# Editing a minibinder against a Campylobacter DUF3310 protein

The target is a DUF3310 domain-containing protein from Campylobacter.

Target sequence: MSIDYINKPPHYQAFGFESIKMVNIIVKEITWNGCVAAYVFNAIKYCIRAKYKNNFNQDKEKALFYIKAIIKEYEKNKNKSIKNTYKFEDIIKIENYLQRIAEKDKKLSKILKEIINENFLLAQQLIKKY

Starting binder, the first template: MFEEFSEDLEDIIKTLLTFVKIFKAENGGELTEHDREVLIDFFRDLEEDFDPDDEEYLEEALAFFRELIR

Here is the predicted structure of the unmutated complex.
């Protein structure tokens, strides 16, 4: 019986080790709040997966859930930011990743850029229209 | 000892360890009950993204992770 390999989800290609490595560059800079780090990881994951999974709107709703949670955490700690904490080589890696995404999906690249730049209200609006 | 795991599973474990480090730094070296809930929910939320061939290792990884965050 060979049913298990027939049902392998196709979205493994969308959110794989390259995306995980890029997101880890970002979340390791969130040294002040573990919830925000986990929520940023998941928000990015669901944005990337949305077009490649069975239910596009479900993944958008999950991404919006995590963006909302991030906004609430930033309201509790308004003096924190990671914008100027990156090493130069990590900035280059992030920019190259966003460029590769933009070659396939400019709207997705814009969403990810705004999440990374901590513009969560704008990211929220962009995800809603995505 | 993650030599038997897929590359994606290994990277996820490293991500979870990074979160544990951040949570502990936030709370003076300890995890709160809420922190543990967030970490466990994160791992379970990723379960559907794992290769079905990793299912046996998934339970082992979760058990290891639960011990790490105890």
């Amino acid at each position: 019986m060979s049913i298990d390999y027939i049902n392998k989800p196709p979205h493994y290609q969308a959110f794989g080790f390259e995306s995980i490595k890029m997101v880890n560059i970002i979340v390791k800079e969130i040294t002040w709040n573990g919830c925000v780090a986990a929520y940023v990881f998941n928000a990015i994951k669901y944005c990337i997966r949305a077009k490649y999974k069975n239910n596009f709107n479900q993944d958008k709703e999950k991404a919006l859930f995590y963006i909302k949670a991030i906004i609430k955490e930033y309201e509790k700690n308004k003096n924190k930011s990671i914008k100027n904490t990156y090493k130069f080589e990590d900035i280059i890696k992030i920019e190259n990743y966003l460029q590769r995404i933009a070659e396939k999906d400019k709207k997705l690249s814009k969403i990810l850029k705004e999440i990374i730049n901590e513009n969560f209200l704008l990211a929220q609006q962009l995800i809603k229209k995505y | 000892m993650f030599e038997e795991f897929s590359e994606d599973l290994e990277d996820i474990i490293k991500t979870l360890l990074t979160f544990v480090k951040i949570f502990k730094a936030e709370n003076g070296g300890e995890l709160t009950e809420h922190d543990r809930e967030v970490l466990i929910d994160f791992f379970r939320d990723l379960e559907e993204d794992f290769d079905p061939d990793d299912e046996e290792y998934l339970e082992e990884a979760l058990a290891f992770f639960r011990e790490l965050i105890r």

All structures and binding outcomes here are computed predictions, not measurements.

## Trial 1

On a quick pass, Phe23→Ile + Asp49→Glu seems to hurt predicted binding. In the template, binder Phe23 rests on target Gly34 and Cys35, while binder Asp49 forms salt bridges with target Lys45 and Arg49. Both edits keep the general chemistry but alter shape, and the variant cannot be placed reliably.

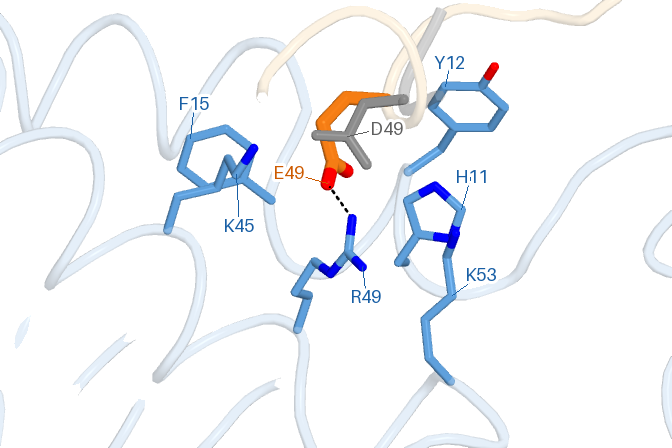
Binder Asp49→Glu, with the old side chain gray, the new one orange, and target residues including Lys45 and Arg49 blue. Dashes in these pictures mark polar contacts in a single prediction; the discussion ignores those that don't recur across predictions.

## Trial 2

Thr15→Glu + Glu48→Tyr probably loosens the modelled complex. Binder Thr15 hydrogen-bonds to target Asn24, and binder Glu48 pairs with target Arg49 and Lys62. No dependable pose emerges, but tyrosine lacks the charge those salt bridges need.

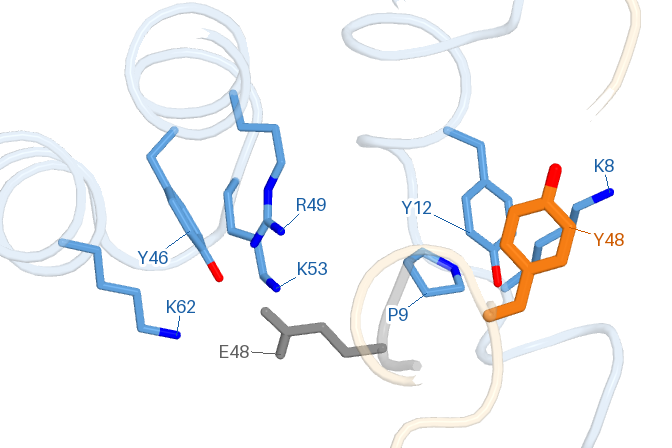
Binder Glu48→Tyr, laid onto the template's pose, near target Arg49 and Lys62.

## Trial 3

With Phe23→Ile + Asp51→Arg built in, the target is expected to find the binder a looser partner. The binder loses its ring against target Gly34 and Cys35, and its loop reverses a charge beside target Tyr12. The new contacts are uncertain, and either edit could be responsible.

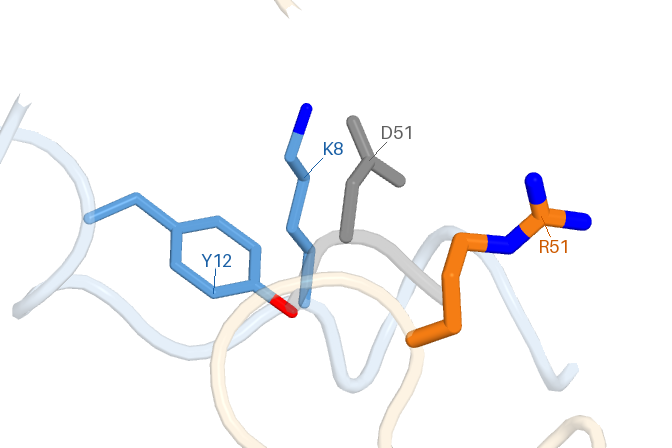
Binder Asp51→Arg, laid onto the template's pose, near target Lys8 and Tyr12.

## Trial 4

If Ile12→Met + Phe50→Lys is made, binding is predicted to be poorer. Binder Ile12 lies against target Ile20, while binder Phe50 only grazes target Tyr12. With no trustworthy placement for the variant, the contacts do not explain the loss.

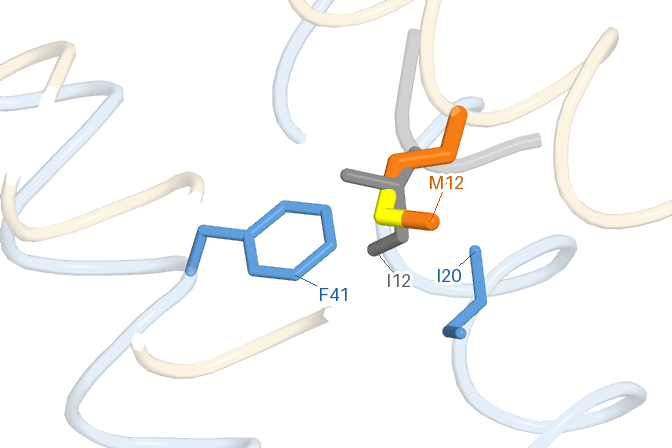
Binder Ile12→Met with target Ile20 and Phe41.

## Trial 5

For Asp45→Glu + Phe50→Tyr, the computed consequence is a loss in binding. Binder Asp45 makes a salt bridge with target Lys45 and a hydrogen bond with target Tyr46. Longer glutamate might misalign these, though the pose is unresolved and the hydroxyl added at binder position 50 could also matter.

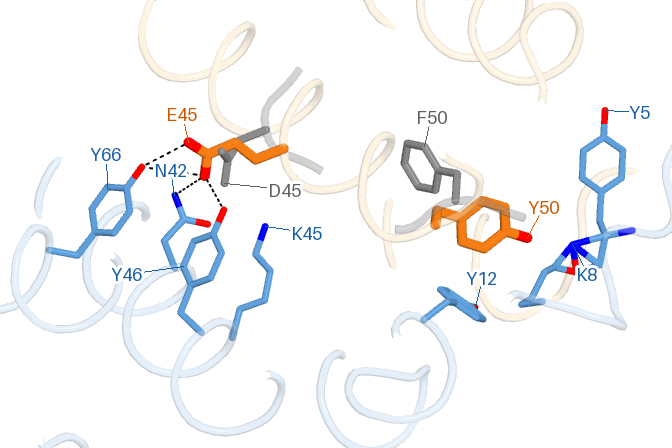
Binder Asp45→Glu + Phe50→Tyr with target Tyr12, Lys45 and Tyr46.

## Trial 6

At first look, Ile22→Leu + Phe23→Val seems to weaken predicted binding. Binder Ile22 covers target Ile30, Thr31, Asn33 and Gly34, next to the patch under binder Phe23. Reshaping one side chain and shrinking its neighbour may spoil that fit, although the variant's position is unclear.

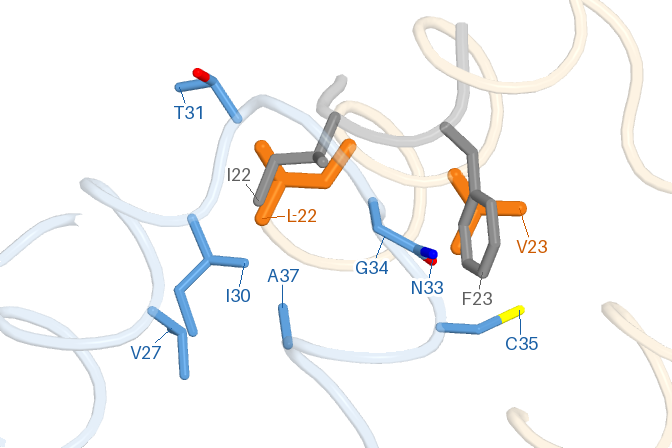
Binder Ile22→Leu + Phe23→Val with target Ile30, Thr31, Gly34 and Cys35.

## Trial 7

Thr15→Val + Phe42→Ile probably leaves the modelled binder holding less tightly. Valine lacks the hydroxyl that binder Thr15 can offer target Asn24, and isoleucine removes a ring lying against target Phe41 and Asn42. Either could matter, and no reliable pose separates them.

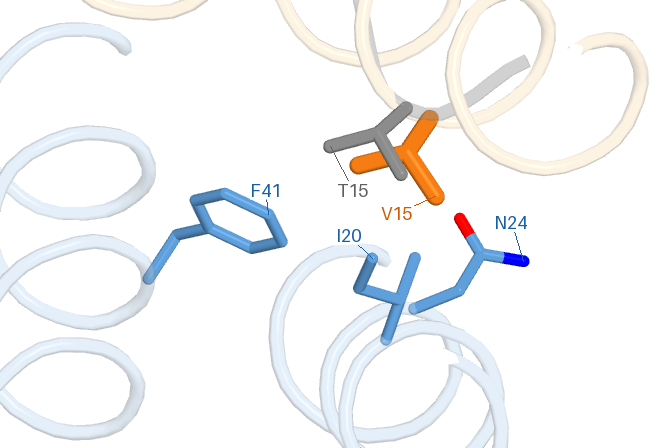
Binder Thr15→Val with target Ile20, Asn24 and Phe41.

## Trial 8

Engineering in Asp11→Lys + Val38→Thr is predicted to give the target a looser partner. Binder Asp11 sits at the edge of contact with target Lys21, and binder Val38 skims target Cys35, Ala38 and Tyr39. Repulsion between lysines is plausible, but the new arrangement is uncertain. The starting binder remains the template.

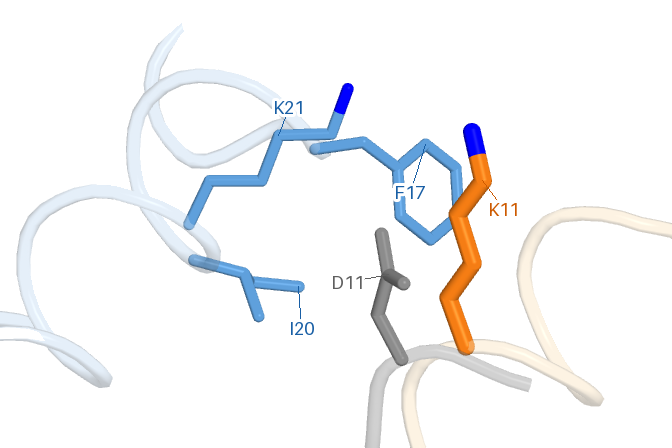
Binder Asp11→Lys with target Phe17, Ile20 and Lys21.

## Trial 9

If Ile22→Ala + Val38→Phe is made, binding is expected to be better. Binder Phe38 now presses against target Cys35, Ala38 and Tyr39, which valine hardly reached, while binder Ala22 retains only target Thr31. Binder Phe42 gains contact with target Ala38, though some contacts elsewhere disappear, including binder Asp45's hydrogen bond to target Tyr46.

The ring plausibly fills a gap, but alanine may also contribute. This variant becomes the template.

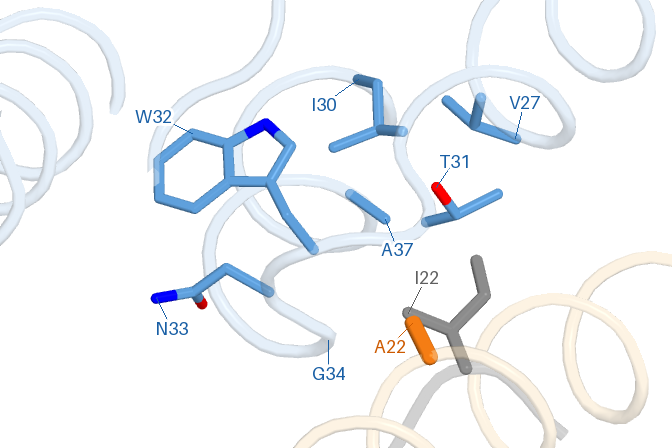
Binder Ile22→Ala with target Ile30, Thr31, Asn33 and Gly34.

## Trial 10

For Asp8→Glu + Glu26→Gln, the predicted consequence is a gain in binding. The longer side chain at binder position 8 trades target Phe17 for Tyr12 and Ile20. Binder Gln26 keeps glutamate's contact with target Asn33 and its hydrogen bond to the target's Gly34 backbone, suggesting that charge is unnecessary there.

Binder Glu7 also picks up target Phe17, and binder Asp45 regains its links to target Lys45 and Tyr46. Both edits join the template.

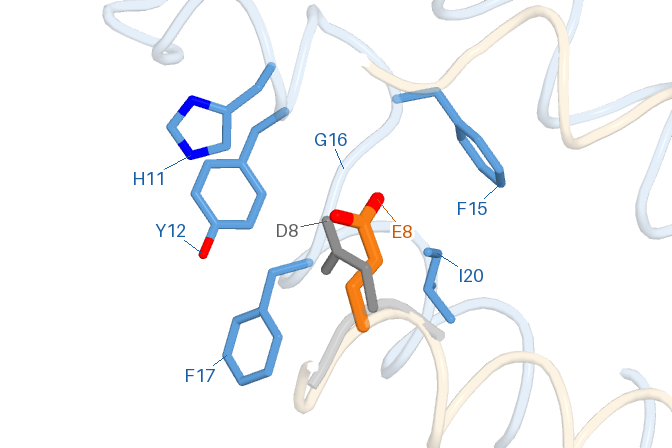
Binder Asp8→Glu with target Tyr12, Phe17 and Ile20.

## Trial 11

On a quick pass, Phe42→Leu + Asp49→Glu seems to hurt computed binding. The binder adopts a different pose, in which its Leu42 keeps target Phe41 but loses Ala38 and Asn42. Binder Glu49 meets target His11, Gly16 and Phe17 in place of the salt bridges to Lys45 and Arg49. Keeping a charge does not guarantee keeping its partners.

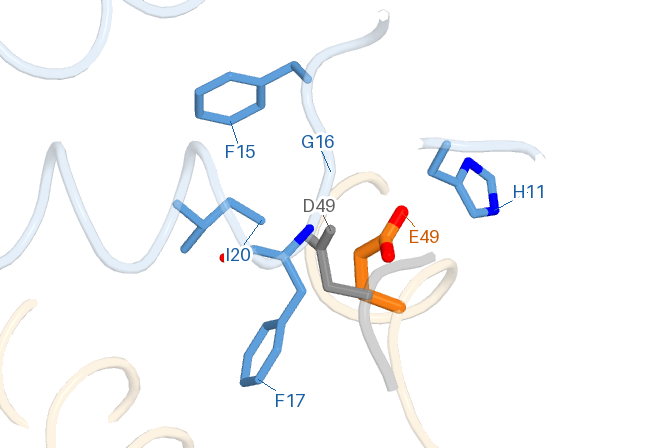
Binder Asp49→Glu, with the template laid onto the new pose, near target His11, Gly16 and Phe17.

## Trial 12

Phe23→Leu + Leu46→Phe probably leaves the modelled complex far weaker. Binder Leu46 nestles against target Phe41 and Lys45, where a ring may fit poorly, and binder position 23 again loses its aromatic face. The variant has no convincing placement.

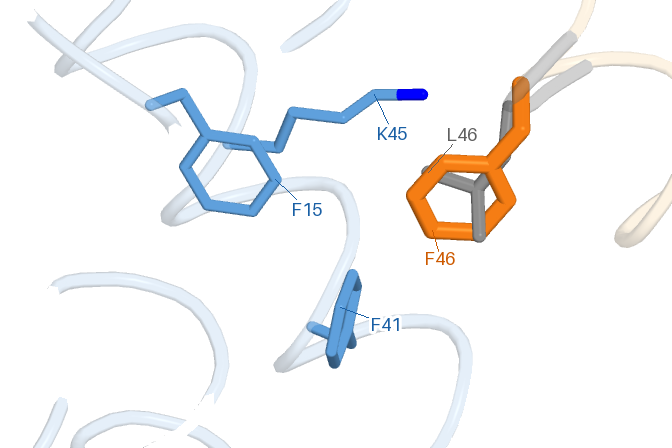
Binder Leu46→Phe with target Phe15, Phe41 and Lys45.

## Trial 13

With Glu7→Arg + Leu46→Ile, the target is expected to find a much looser partner. The binder reverses a charge beside target Phe17 and shifts a hydrophobic branch beside target Phe41 and Lys45. The pose is too uncertain to show which matters.

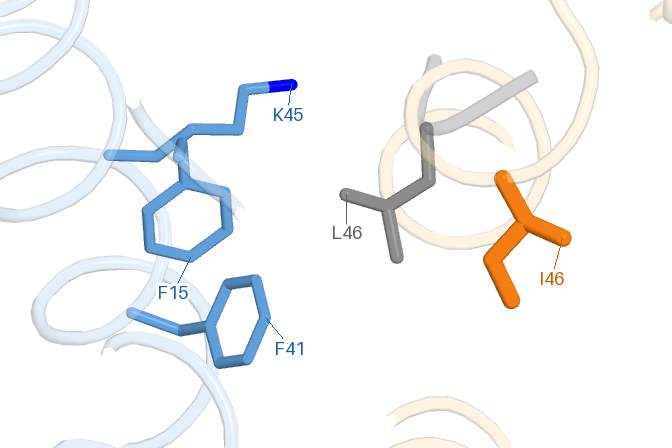
Binder Leu46→Ile, laid onto the template's pose, near target Phe41 and Lys45.

## Trial 14

If Asp11→Arg + Leu46→Val is made, predicted binding is far poorer. In this template, binder Asp11 forms a salt bridge with target Lys21, so arginine may be repelled, as suggested for lysine. Valine also shortens the binder's reach toward target Phe41. No reliable structure confirms either explanation.

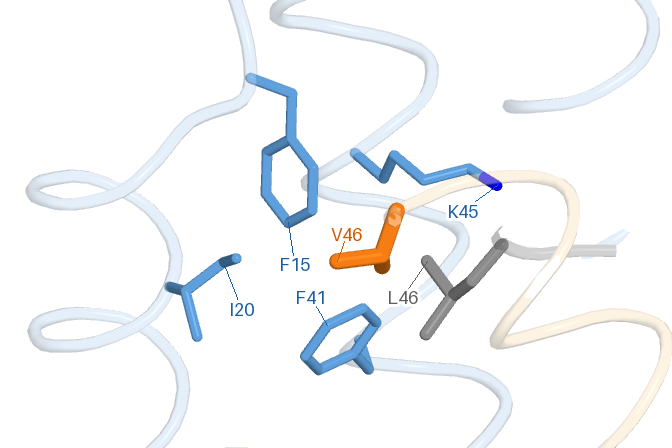
Binder Leu46→Val, laid onto the template's pose, near target Phe41 and Lys45.

## Trial 15

For Phe23→Val + Phe38→Ile, the computed consequence is a large loss in binding. Both binder rings touch target Cys35, and together they cover target Gly34, Ala38 and Tyr39. Smaller branched side chains may leave that surface poorly covered, though their placement is unresolved.

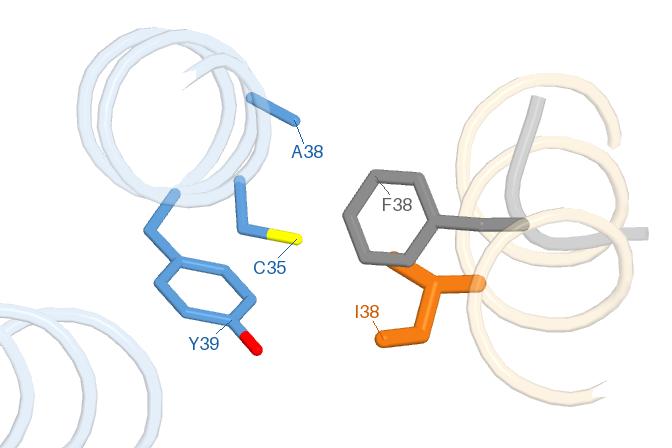
Binder Phe38→Ile with target Cys35, Ala38 and Tyr39.

## Trial 16

At first look, Phe42→Leu + Asp45→Gln seems to hurt predicted binding severely. The binder gives up its ring against target Ala38, Phe41 and Asn42, along with a charge paired with target Lys45. No dependable pose results, but every replacement of binder Phe42 has accompanied a loss.

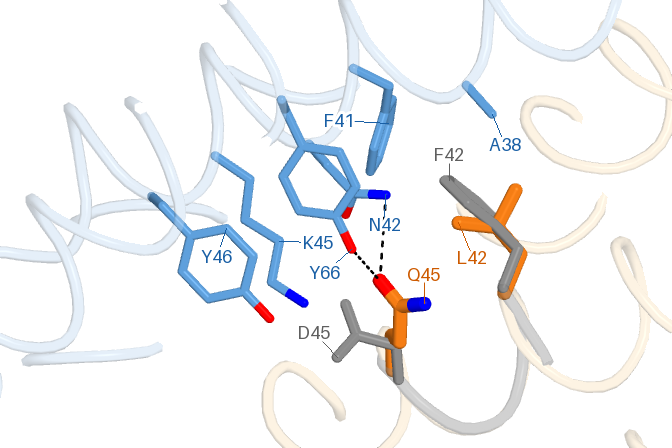
Binder Phe42→Leu + Asp45→Gln with target Phe41, Asn42, Lys45 and Tyr46.

## Trial 17

Glu7→Trp + Phe38→Leu probably leaves the modelled binder holding far less tightly. In a shifted pose, binder Trp7 keeps target Phe17, adds Ile20, Phe41 and Lys45, and hydrogen-bonds to target Ser19 and the Gly16 backbone. Binder Phe5 gains contacts too.

However, binder Leu38 merely brushes target Cys35, and binder Glu8, Phe19 and Phe42 lose target Ile20, Val27 and Phe41, respectively. The new contacts apparently cannot repay the disrupted packing.

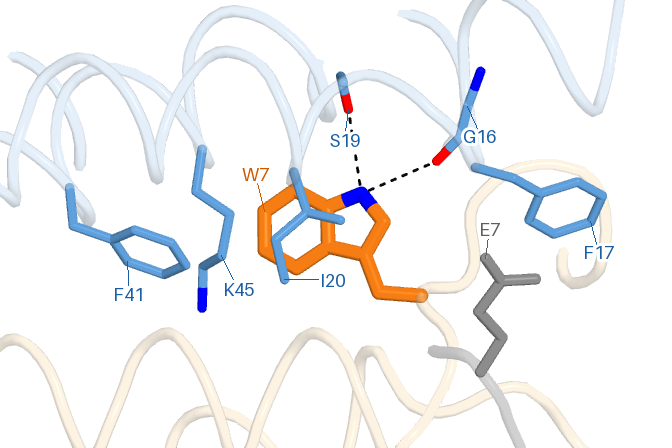
Binder Glu7→Trp, with the template laid onto the new pose, near target Gly16, Phe17 and Ser19.

## Trial 18

Building in Glu8→Ala + Ile12→Thr is predicted to make the binder a looser partner. Both original side chains lean on target Ile20. Afterwards, binder Ala8 only grazes target Phe17, and binder Thr12 scarcely reaches target Ile20. Thinner packing may explain the loss, alongside broken salt bridges to target Lys21 and Lys45, despite one gained to Arg49.

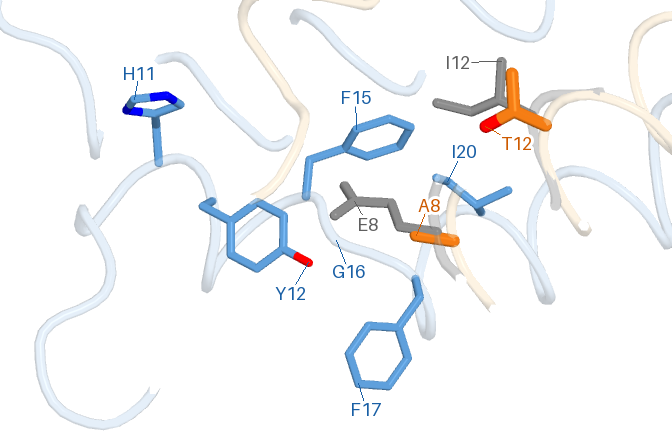
Binder Glu8→Ala + Ile12→Thr with target Tyr12, Phe17 and Ile20.

## Trial 19

If Thr15→Ala + Leu46→Gln is made, binding is expected to be far better. Binder Ala15 keeps target Phe41 but gives up the hydrogen bond to Asn24. Binder Gln46 replaces leucine's packing with hydrogen bonds to target Asn42 and Lys45. Binder Glu48 takes over target Lys45 and Tyr46 from binder Asp45 and adds a salt bridge to target Arg49.

An amide may suit this polar patch better than the hydrophobic residues tried, although alanine's share cannot be separated. Both edits are kept.

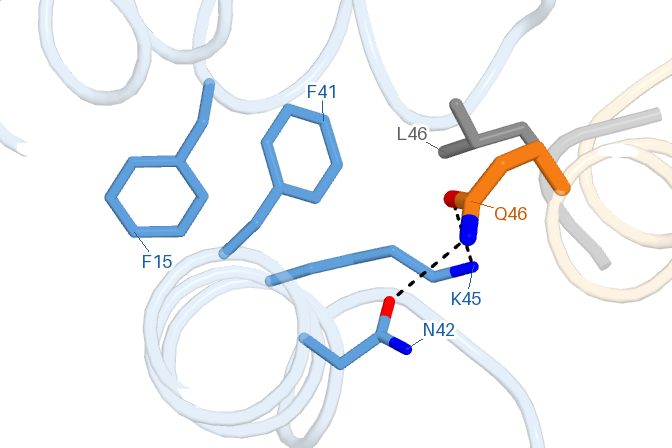
Binder Leu46→Gln with target Phe41, Asn42 and Lys45.

## The resulting design

The best design carries Asp8→Glu + Thr15→Ala + Ile22→Ala + Glu26→Gln + Val38→Phe + Leu46→Gln. It is predicted to bind far better than the start, with a confidently modelled interface.

Final sequence: MFEEFSEELEDIIKALLTFVKAFKAQNGGELTEHDREFLIDFFRDQEEDFDPDDEEYLEEALAFFRELIR

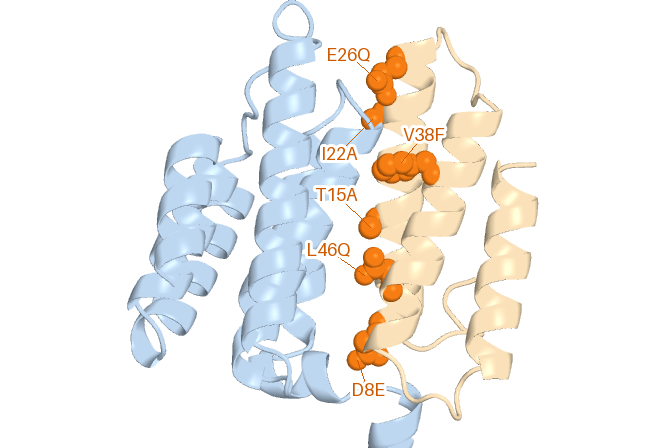
The final complex, with the target pale blue, the binder pale orange, and side chains that differ from the start as orange spheres.

## What this target wants

Every trial pairs two edits, so preferences at single positions are inferences.

The predictions favor aromatic rings at binder positions 23, 38 and 42, covering the target helix from Gly34 to Asn42. Binder Phe19, never edited, shares this surface. Small alanines fit at binder positions 15 and 22, and neutral binder Gln26 suffices to bond with the target backbone.

Around target Asn42, Lys45, Arg49 and Lys62, they favor polar partners: the binder's Gln46 for hydrogen bonds, and its Glu48 and Asp49 for salt bridges. Binder Glu7, Glu8 and Asp11 engage the patch around target Phe17, Ile20 and Lys21.

On the binder, the predictions argue against swapping those rings for aliphatic side chains, placing positive charges at 7, 11, 50 or 51, trimming 8 and 12 together, altering the acids at 45, 48 or 49, or trying another hydrophobic residue at 46.